# A minibinder along the strands of an Ig-like domain

The starting design, a 93-residue minibinder, lay against its target, an Ig-like domain-containing protein, mainly through its sixth strand. Every structure and every effect on binding described here was computed, not measured.

Target: MAENYSAQNSITIKRLRSNDSLMLTFENNGIPLFQAVDEESGAVSPDWSIAANQPVRTPKVTSARGLAVSLSGHSWAYNGVALNFNGAESGGWKKDSTGKFSLNTSTGAIKIVGNLASKTNIAGDTLTYSCVASTAGVEYNLTGELPIAIQNMGASSYYLAILASTEQLTSKVTSCTLTTKLYAGANAITDYYIKWYKDTAAWTDKNGQKSVTVTRGDVDGTQLFIAEVYQSSSASQPIARAGVRIIDTADEFQIVCYITSSNKEVDTGQPVTVSAKIVNMTTGSTYTPTSASWTMDVMDKENWKSLKHSTTNSISVTTTETDRNGTQYDVDVLAECHFN

Starting design: GRPFLRIRFALGGDFVSVEVEFDANGNVLSYHLVRYFKPDKSDLIKRIETFVRAERDADGRIVAARKSVRTYDRDDQLLSRHTRSKVFLDPDR

Here is the predicted structure of the unmutated complex.
Amino acid sequence: MAENYSAQNSITIKRLRSNDSLMLTFENNGIPLFQAVDEESGAVSPDWSIAANQPVRTPKVTSARGLAVSLSGHSWAYNGVALNFNGAESGGWKKDSTGKFSLNTSTGAIKIVGNLASKTNIAGDTLTYSCVASTAGVEYNLTGELPIAIQNMGASSYYLAILASTEQLTSKVTSCTLTTKLYAGANAITDYYIKWYKDTAAWTDKNGQKSVTVTRGDVDGTQLFIAEVYQSSSASQPIARAGVRIIDTADEFQIVCYITSSNKEVDTGQPVTVSAKIVNMTTGSTYTPTSASWTMDVMDKENWKSLKHSTTNSISVTTTETDRNGTQYDVDVLAECHFN
Amino acid sequence: GRPFLRIRFALGGDFVSVEVEFDANGNVLSYHLVRYFKPDKSDLIKRIETFVRAERDADGRIVAARKSVRTYDRDDQLLSRHTRSKVFLDPDR
């Protein structure tokens, strides 16, 4: 069953805003955003001052319809503090004021060129990104974030990374590769066994593979993949876990709510009927699934308690929901559908 | 500040918590949904947290959404963090 949700609407009919959308993802260079630090010595591994160890993350913005998108206004922040890329440009890269980050000014990519983990920074960090995406002469603001894993532990602590060649499947990019990398403190470990899962379900055909291919058939809108690491195929206890979520936007769908009654406001004897439909965002057309499980609720705007529930794609709003204790209230209608 | 609401209920044997934040006009600004899995439903996944924040135009229509999904295992370790920012393009532009 496909998982879906809708954004909440007021009782006003919402036009279909667009038959396209823009989504931001990040391409990696095969190096995890991970450092280990020894809290006593301050030693850090991998050492990101060494060029071969430096992780790179490149923003990518994709239109659901596959339209051309250009990016500008690249901005990064580290733990909520904006980075100032004021260094001299060398090879298309400019360092920030701390010397630990570099920006590719044409692509917006960030490269980490100095160590972030230290005796005083032993917990995970966050990078945030923003840009202006332009298509057909219109500009849109997009944001994203990337976690950085930092472990303050010795060599017996395990960390598993999953690196996806892309996190987004489209009509043109129909597969991705999930590659695992395992660390015990600073040491890269190459001899290990993986049990794979799709959400809660075992994906036993892939067990033992350290790198797996995901196709569009493996993803129904969005899919969580989990790797559980063992020291060997006969080990009874896992030593690490990691997950990655892959999205298929080739058949992106949206729930649209609209008023089907002639009345737009509730009054005595004049109910308002709100209906819901599924729209394929790529084609702009109404989609009729072979099976669907709808829920619709009339929600109290103040406390978001459901005042009325429907198991169909239509719900009637009356004065029972709007007129309470001598007071008139606006209400919201929420729709959700699980479909194939 | 707008009222803060927390609703908790069972859904198919799982426990669900929903927390909602409103804007000054009474529209939903954001929500935080948490789905907990009982151990007999999953020995891997403990909970999935979904954060949604919407932006609206002057007519109340949603023009952008940010959705973040975090998945935690039984040891409260983060298995996956996925943030999706979407902008809905106006076909009249």

The binder's sixth strand made backbone hydrogen bonds from Leu79 to target Gly243 and from Val87 to target Leu22. Beside it, the binder's Leu44 and Ile45 covered the patch around target Tyr197 and Ile226. Each trial edited the working design, the best so far. Below, target residues are labelled as such, and all others belong to the binder.

## The charged rim and its neighbours

The first trial combined K67H, V69I, R81Q and D92L. Lys67 had no steady contact, Val69 packed against target Arg245, and Arg81 and Asp92 formed salt bridges with target Glu145 and Arg15, respectively. The edits were expected to leave binding about as it was, and were not kept. In a shifted pose, Ile69 still met target Arg245, His67 and Leu92 were free, and Gln81 only grazed target Glu145. Both salt bridges had gone, suggesting that they mattered little or that new contacts elsewhere compensated.

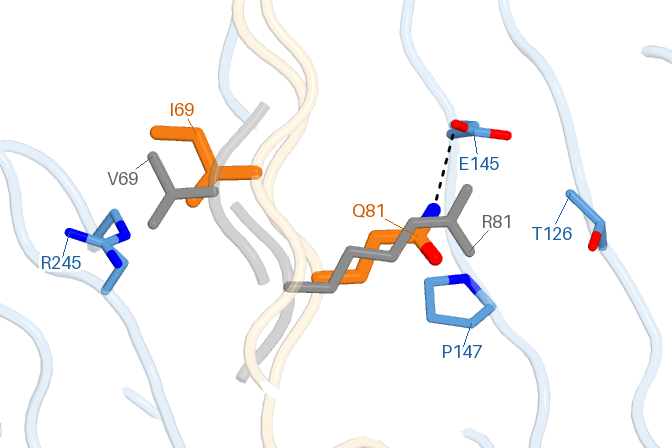
R81Q and V69I near target Glu145, Pro147 and Arg245, with old side chains gray, new ones orange and target residues blue. In every panel, a dashed line is a polar contact in that particular model; some don't hold up in repeat predictions, and the text doesn't count them.

The second trial paired R61F with F88Y. Loop residue Arg61 sat near the like charge of target Arg15, while Phe88 brushed target Ser18, Asp20, Ser21 and Gln254. With these edits, predicted binding appeared enhanced, and the variant became the working design. The pose shifted, with Phe61 lying against target Arg15, Leu16 and Arg17, and Tyr88 against target Leu16, Ser18 and Ser21. Replacing repulsion with aromatic packing plausibly helped, though neither edit was tested alone.

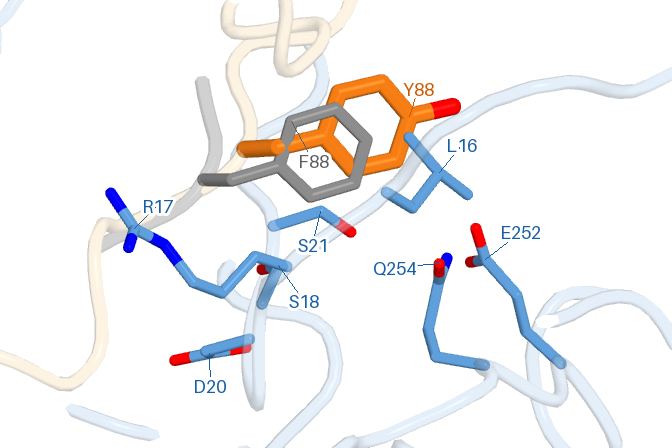
F88Y beside target Leu16, Ser18 and Ser21.

The third trial made V28I, R35L and D73W. Val28 touched target Ile11, Arg35 skimmed target Ala2, and Asp73, on the fifth strand, formed a salt bridge with target Arg241. Here the edits lowered predicted binding sharply and were discarded. The variant could not be placed with confidence. Tryptophan cannot supply aspartate's charge and needs much more room, making D73W a plausible but unproven cause.

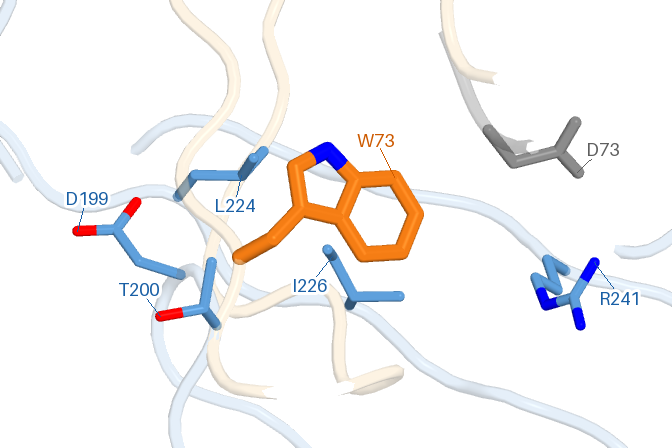
D73W laid onto the working design's pose, near target Leu224, Ile226 and Arg241.

## The loop facing target Tyr197 and Ile226

The fourth trial brought together I45L, V87I and R93E. Ile45 rested on target Asp199, Thr200 and Ile226. Val87 combined its backbone bond with packing on target Tyr140 and Leu142, and Arg93 scarcely reached target Val138. This set was expected to weaken binding greatly and was dropped. No reliable pose emerged. Even conservative changes in branching or size can spoil a close fit, although the charge reversal could also have contributed.

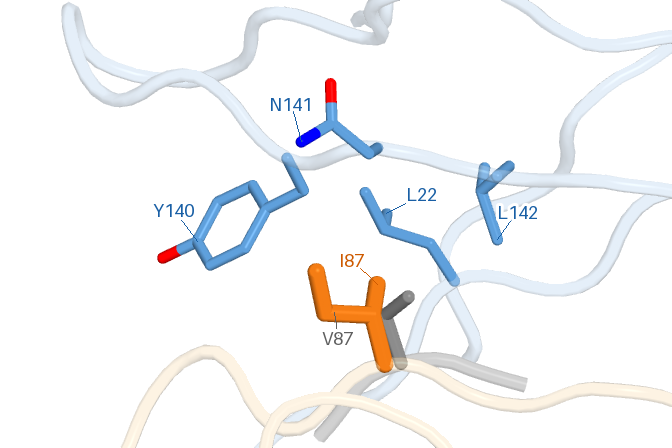
V87I laid onto the working design's pose, beside target Leu22, Tyr140 and Leu142.

The fifth trial tested L33F, L44A and T83S. Leu33 had no lasting target contact, Leu44 lay on target Tyr197 and Arg241, and Thr83 packed and hydrogen-bonded with target Glu145. In their presence, modelled binding appeared diminished, so the working design stood. Phe33 remained free and Ser83 held target Glu145 through packing and a backbone bond, but Ala44 reached only target Arg241. The salt bridges of Arg66 and Asp73 also disappeared. Alanine was probably too short to cover the tyrosine ring.

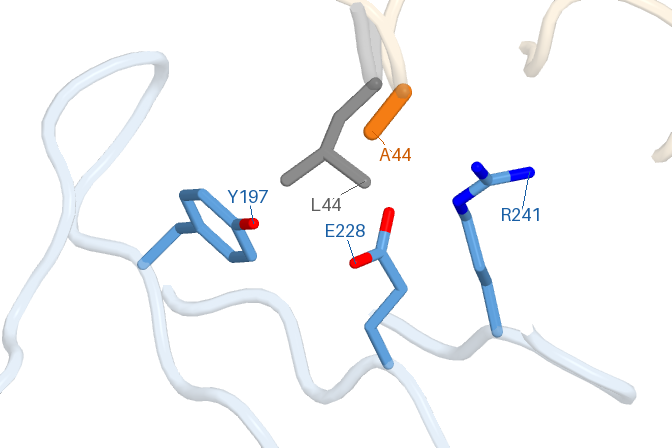
L44A facing target Tyr197, Glu228 and Arg241.

The sixth trial joined L44N, I48L, F61M and K86L. Leu44 covered target Tyr197 and Arg241, Ile48 grazed target Arg245, and Phe61 spanned target Arg15 to Arg17. Lys86 touched target Ser21 and formed a salt bridge with target Glu252. Here predicted binding fell steeply, and the edits were set aside. In an altered pose, Leu48 behaved like its predecessor, but Asn44 kept only target Tyr197, Met61 hardly met target Arg17, and Leu86 lost the salt bridge. Weakening several separate sites at once probably explained the large drop.

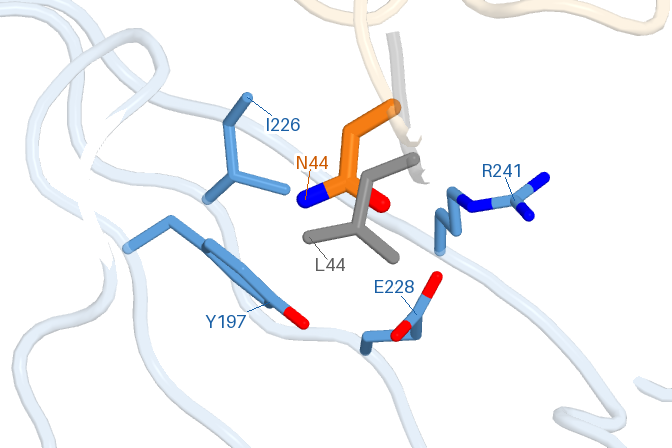
L44N among target Tyr197, Ile226, Glu228 and Arg241.

## The ends of the sixth strand

The seventh trial introduced V52P and L79I. Val52, in the fourth strand, made no steady target contact, whereas Leu79 packed on target Ile226 and Arg241 and paired with the backbone of target Gly243. The pair was expected to weaken binding severely and was not retained. No dependable pose was found. Proline, which lacks a backbone NH, may have disrupted the binder's sheet, or isoleucine's branch near the backbone may have fitted poorly.

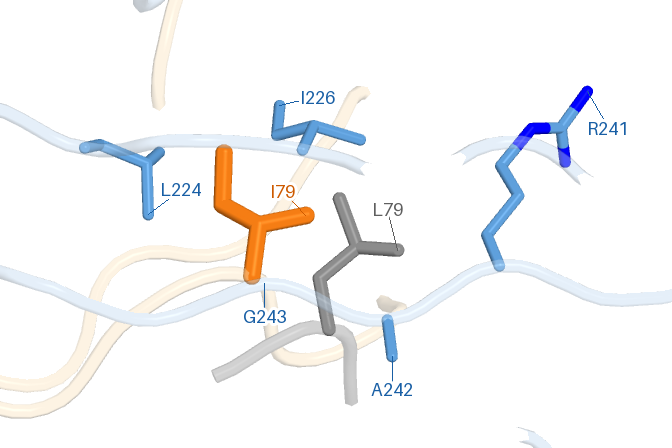
L79I laid onto the working design's pose, near target Ile226, Arg241 and Gly243.

The eighth trial coupled L44Y with L89A. Leu44 sat on target Tyr197 and Arg241. Leu89 made backbone hydrogen bonds to target Ser18 and Asp20 and packed against target Asp20, Ser21, Leu22 and Tyr140. With both edits present, predicted binding appeared greatly diminished, and neither was kept. The complex had no trustworthy pose. Tyrosine may have crowded one site, while alanine would have left the other underfilled.

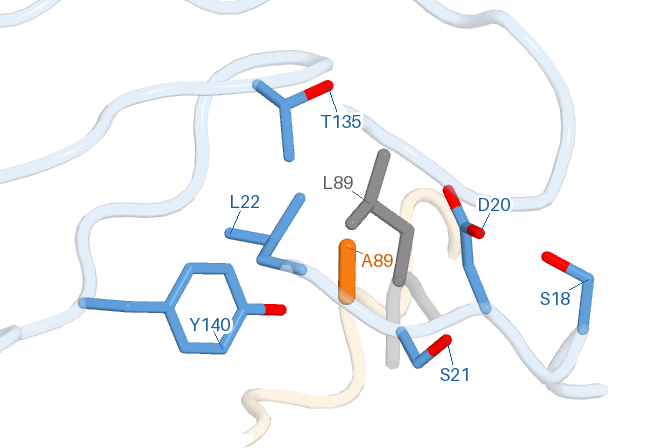
L89A beside target Asp20, Leu22 and Tyr140.

The ninth trial comprised F37R, L79A and S80H. Phe37 touched target Thr200, Leu79 lay over target Ile226 and Arg241, and Ser80 sat against target Gly243. Here the edits lowered computed binding drastically and were abandoned. The binder's placement was again uncertain. Lost hydrophobic packing at positions 37 and 79, or histidine's bulk beside the paired backbones, could each have been responsible.

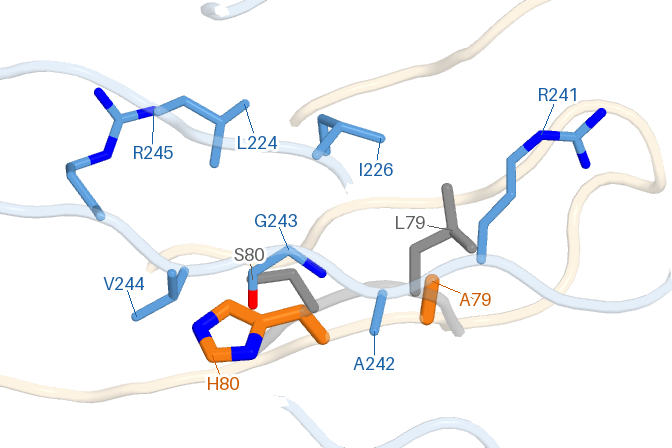
L79A and S80H near target Ile226, Arg241 and Gly243.

The tenth trial combined L79A with Y88W. Leu79 covered target Ile226 and Arg241, and Tyr88 rested on target Leu16, Ser18 and Ser21. These edits were expected to weaken binding greatly, leaving the working design unchanged. No convincing pose resulted. Every replacement of Leu79 had now accompanied a large loss, suggesting that leucine's shape mattered, although the companion edits, including this bulkier tryptophan, could not be ruled out.

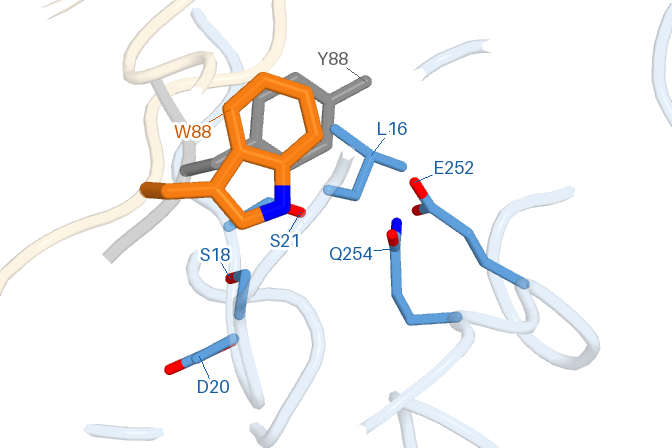
Y88W laid onto the working design's pose, near target Leu16, Ser18 and Ser21.

## Side chains along and beside the sixth strand

The eleventh trial made F4L, L44I and H82F. Phe4 had no steady target contact, Leu44 met target Tyr197 and Arg241, and His82 lay on target Arg245 and Ile247. In their presence, predicted binding appeared enhanced, and all were carried forward. The pose shifted, and Ile44 added target Ile226 and Glu228 to leucine's partners. Phe82 kept histidine's contacts with a less polar ring, while Leu4 remained free. Set beside alanine, asparagine and tyrosine, this suggested that position 44 suited a medium-sized aliphatic side chain, though Phe82 may have shared in the gain.

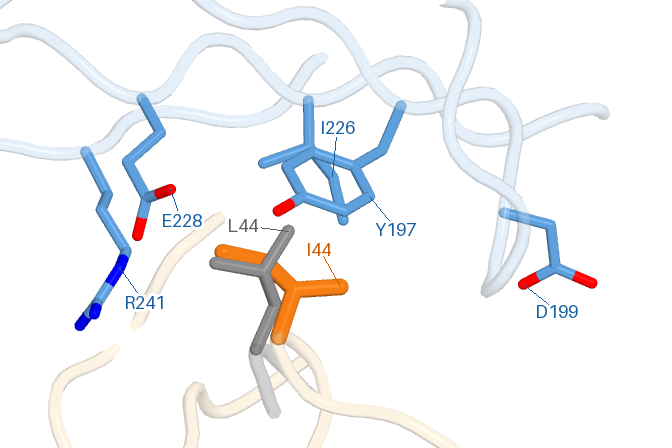
L44I, with the old binder laid onto the new pose, among target Tyr197, Ile226, Glu228 and Arg241.

The twelfth trial tested A64R, V69I, K86R and L89F. Ala64 lacked a steady contact, and Val69 touched target Arg245. Lys86 lay on target Ser21 and Met23 and paired with target Glu252, while Leu89 packed on target Asp20, Leu22 and Tyr140. Here the edits raised predicted binding, giving a new working design. Arg64 hydrogen-bonded to the backbone of target Asn141, Ile69 kept valine's contact, and Arg86 retained the salt bridge while adding a hydrogen bond to target Ser21. Phe89 extended its packing to target Ser21, Leu67 and Thr135. Fuller packing and arginine's reach as a hydrogen-bond donor probably helped, but their contributions could not be separated.

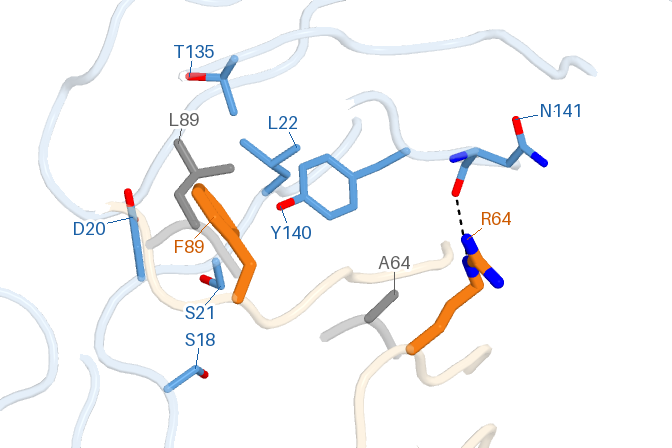
L89F and A64R near target Leu22, Thr135, Tyr140 and Asn141.

## The flanking loops and strands

The thirteenth trial paired N25A with V28I, at loop positions that then had no steady target contact. The edits were expected to leave binding essentially as it was, and were not adopted. Ala25 stayed free, and Ile28 reached target Trp304 without evident benefit. Its tolerance here suggested that V28I had not driven the third trial's loss.

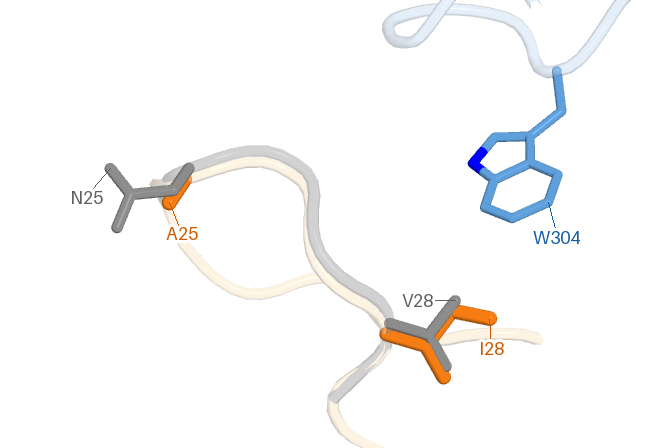
V28I and N25A, shown with target Trp304.

The fourteenth trial made V20E, Y31R and P91A. Val20 skimmed target Trp304, Tyr31 had no lasting contact, and Pro91 packed on target Asp20, Arg65 and Leu67. In their presence, predicted binding appeared unaffected, and the working design stayed. Glu20 and Arg31 engaged the target no more than their predecessors. Ala91 kept only target Asp20 for packing, but it, Asp90 and Asp92 gained hydrogen bonds to target Asn19, perhaps offsetting the loss.

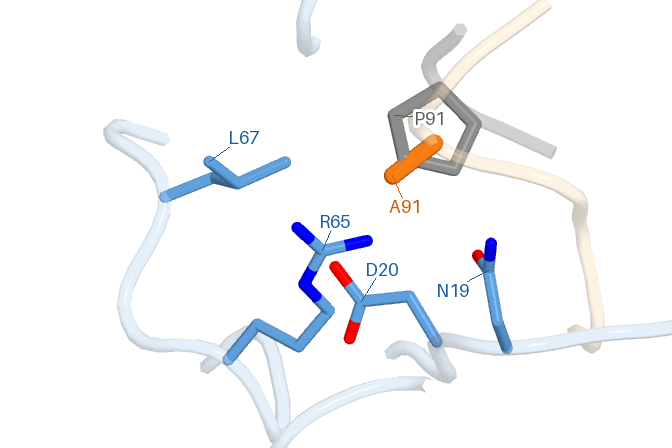
P91A near target Asn19, Asp20, Arg65 and Leu67.

## What the target wants from a binder

The best design came from the twelfth trial and carried F4L, L44I, R61F, A64R, V69I, H82F, K86R, F88Y and L89F. It had a confidently modelled interface and was predicted to bind far better than the start.

Final design: GRPLLRIRFALGGDFVSVEVEFDANGNVLSYHLVRYFKPDKSDIIKRIETFVRAERDADGFIVRARKSIRTYDRDDQLLSRFTRSRVYFDPDR

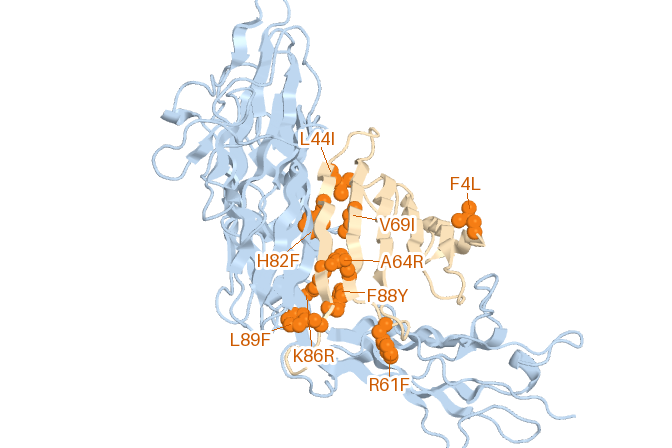
The final complex, with the target pale blue, the binder pale orange and side chains that differ from the start as orange spheres.

Because edits always came in groups, preferences at single positions remained inferences. The predictions favored a sixth strand that paired with the target's backbone and carried well-fitted hydrophobic side chains: leucine at 79 over target Ile226, phenylalanine at 82 over target Ile247, valine at 87 by target Leu142, and phenylalanine at 89 against target Leu22 and Tyr140. Alongside, they favored isoleucines at 44 and 45 around target Ile226, and aromatic rings at 61 and 88 against target Leu16. The preferred polar partners were Asp73 for target Arg241, Arg86 for target Glu252 and Arg64 for the backbone of target Asn141.

The predictions argued against a positive charge at 61, small, polar or bulky replacements at 44, any tested replacement of Leu79, alanine at 89, and proline within the fourth strand. Even conservative swaps at 45 and 87 called for caution, while the tolerated edits at 20, 25, 28, 31 and 91 brought no predicted gain.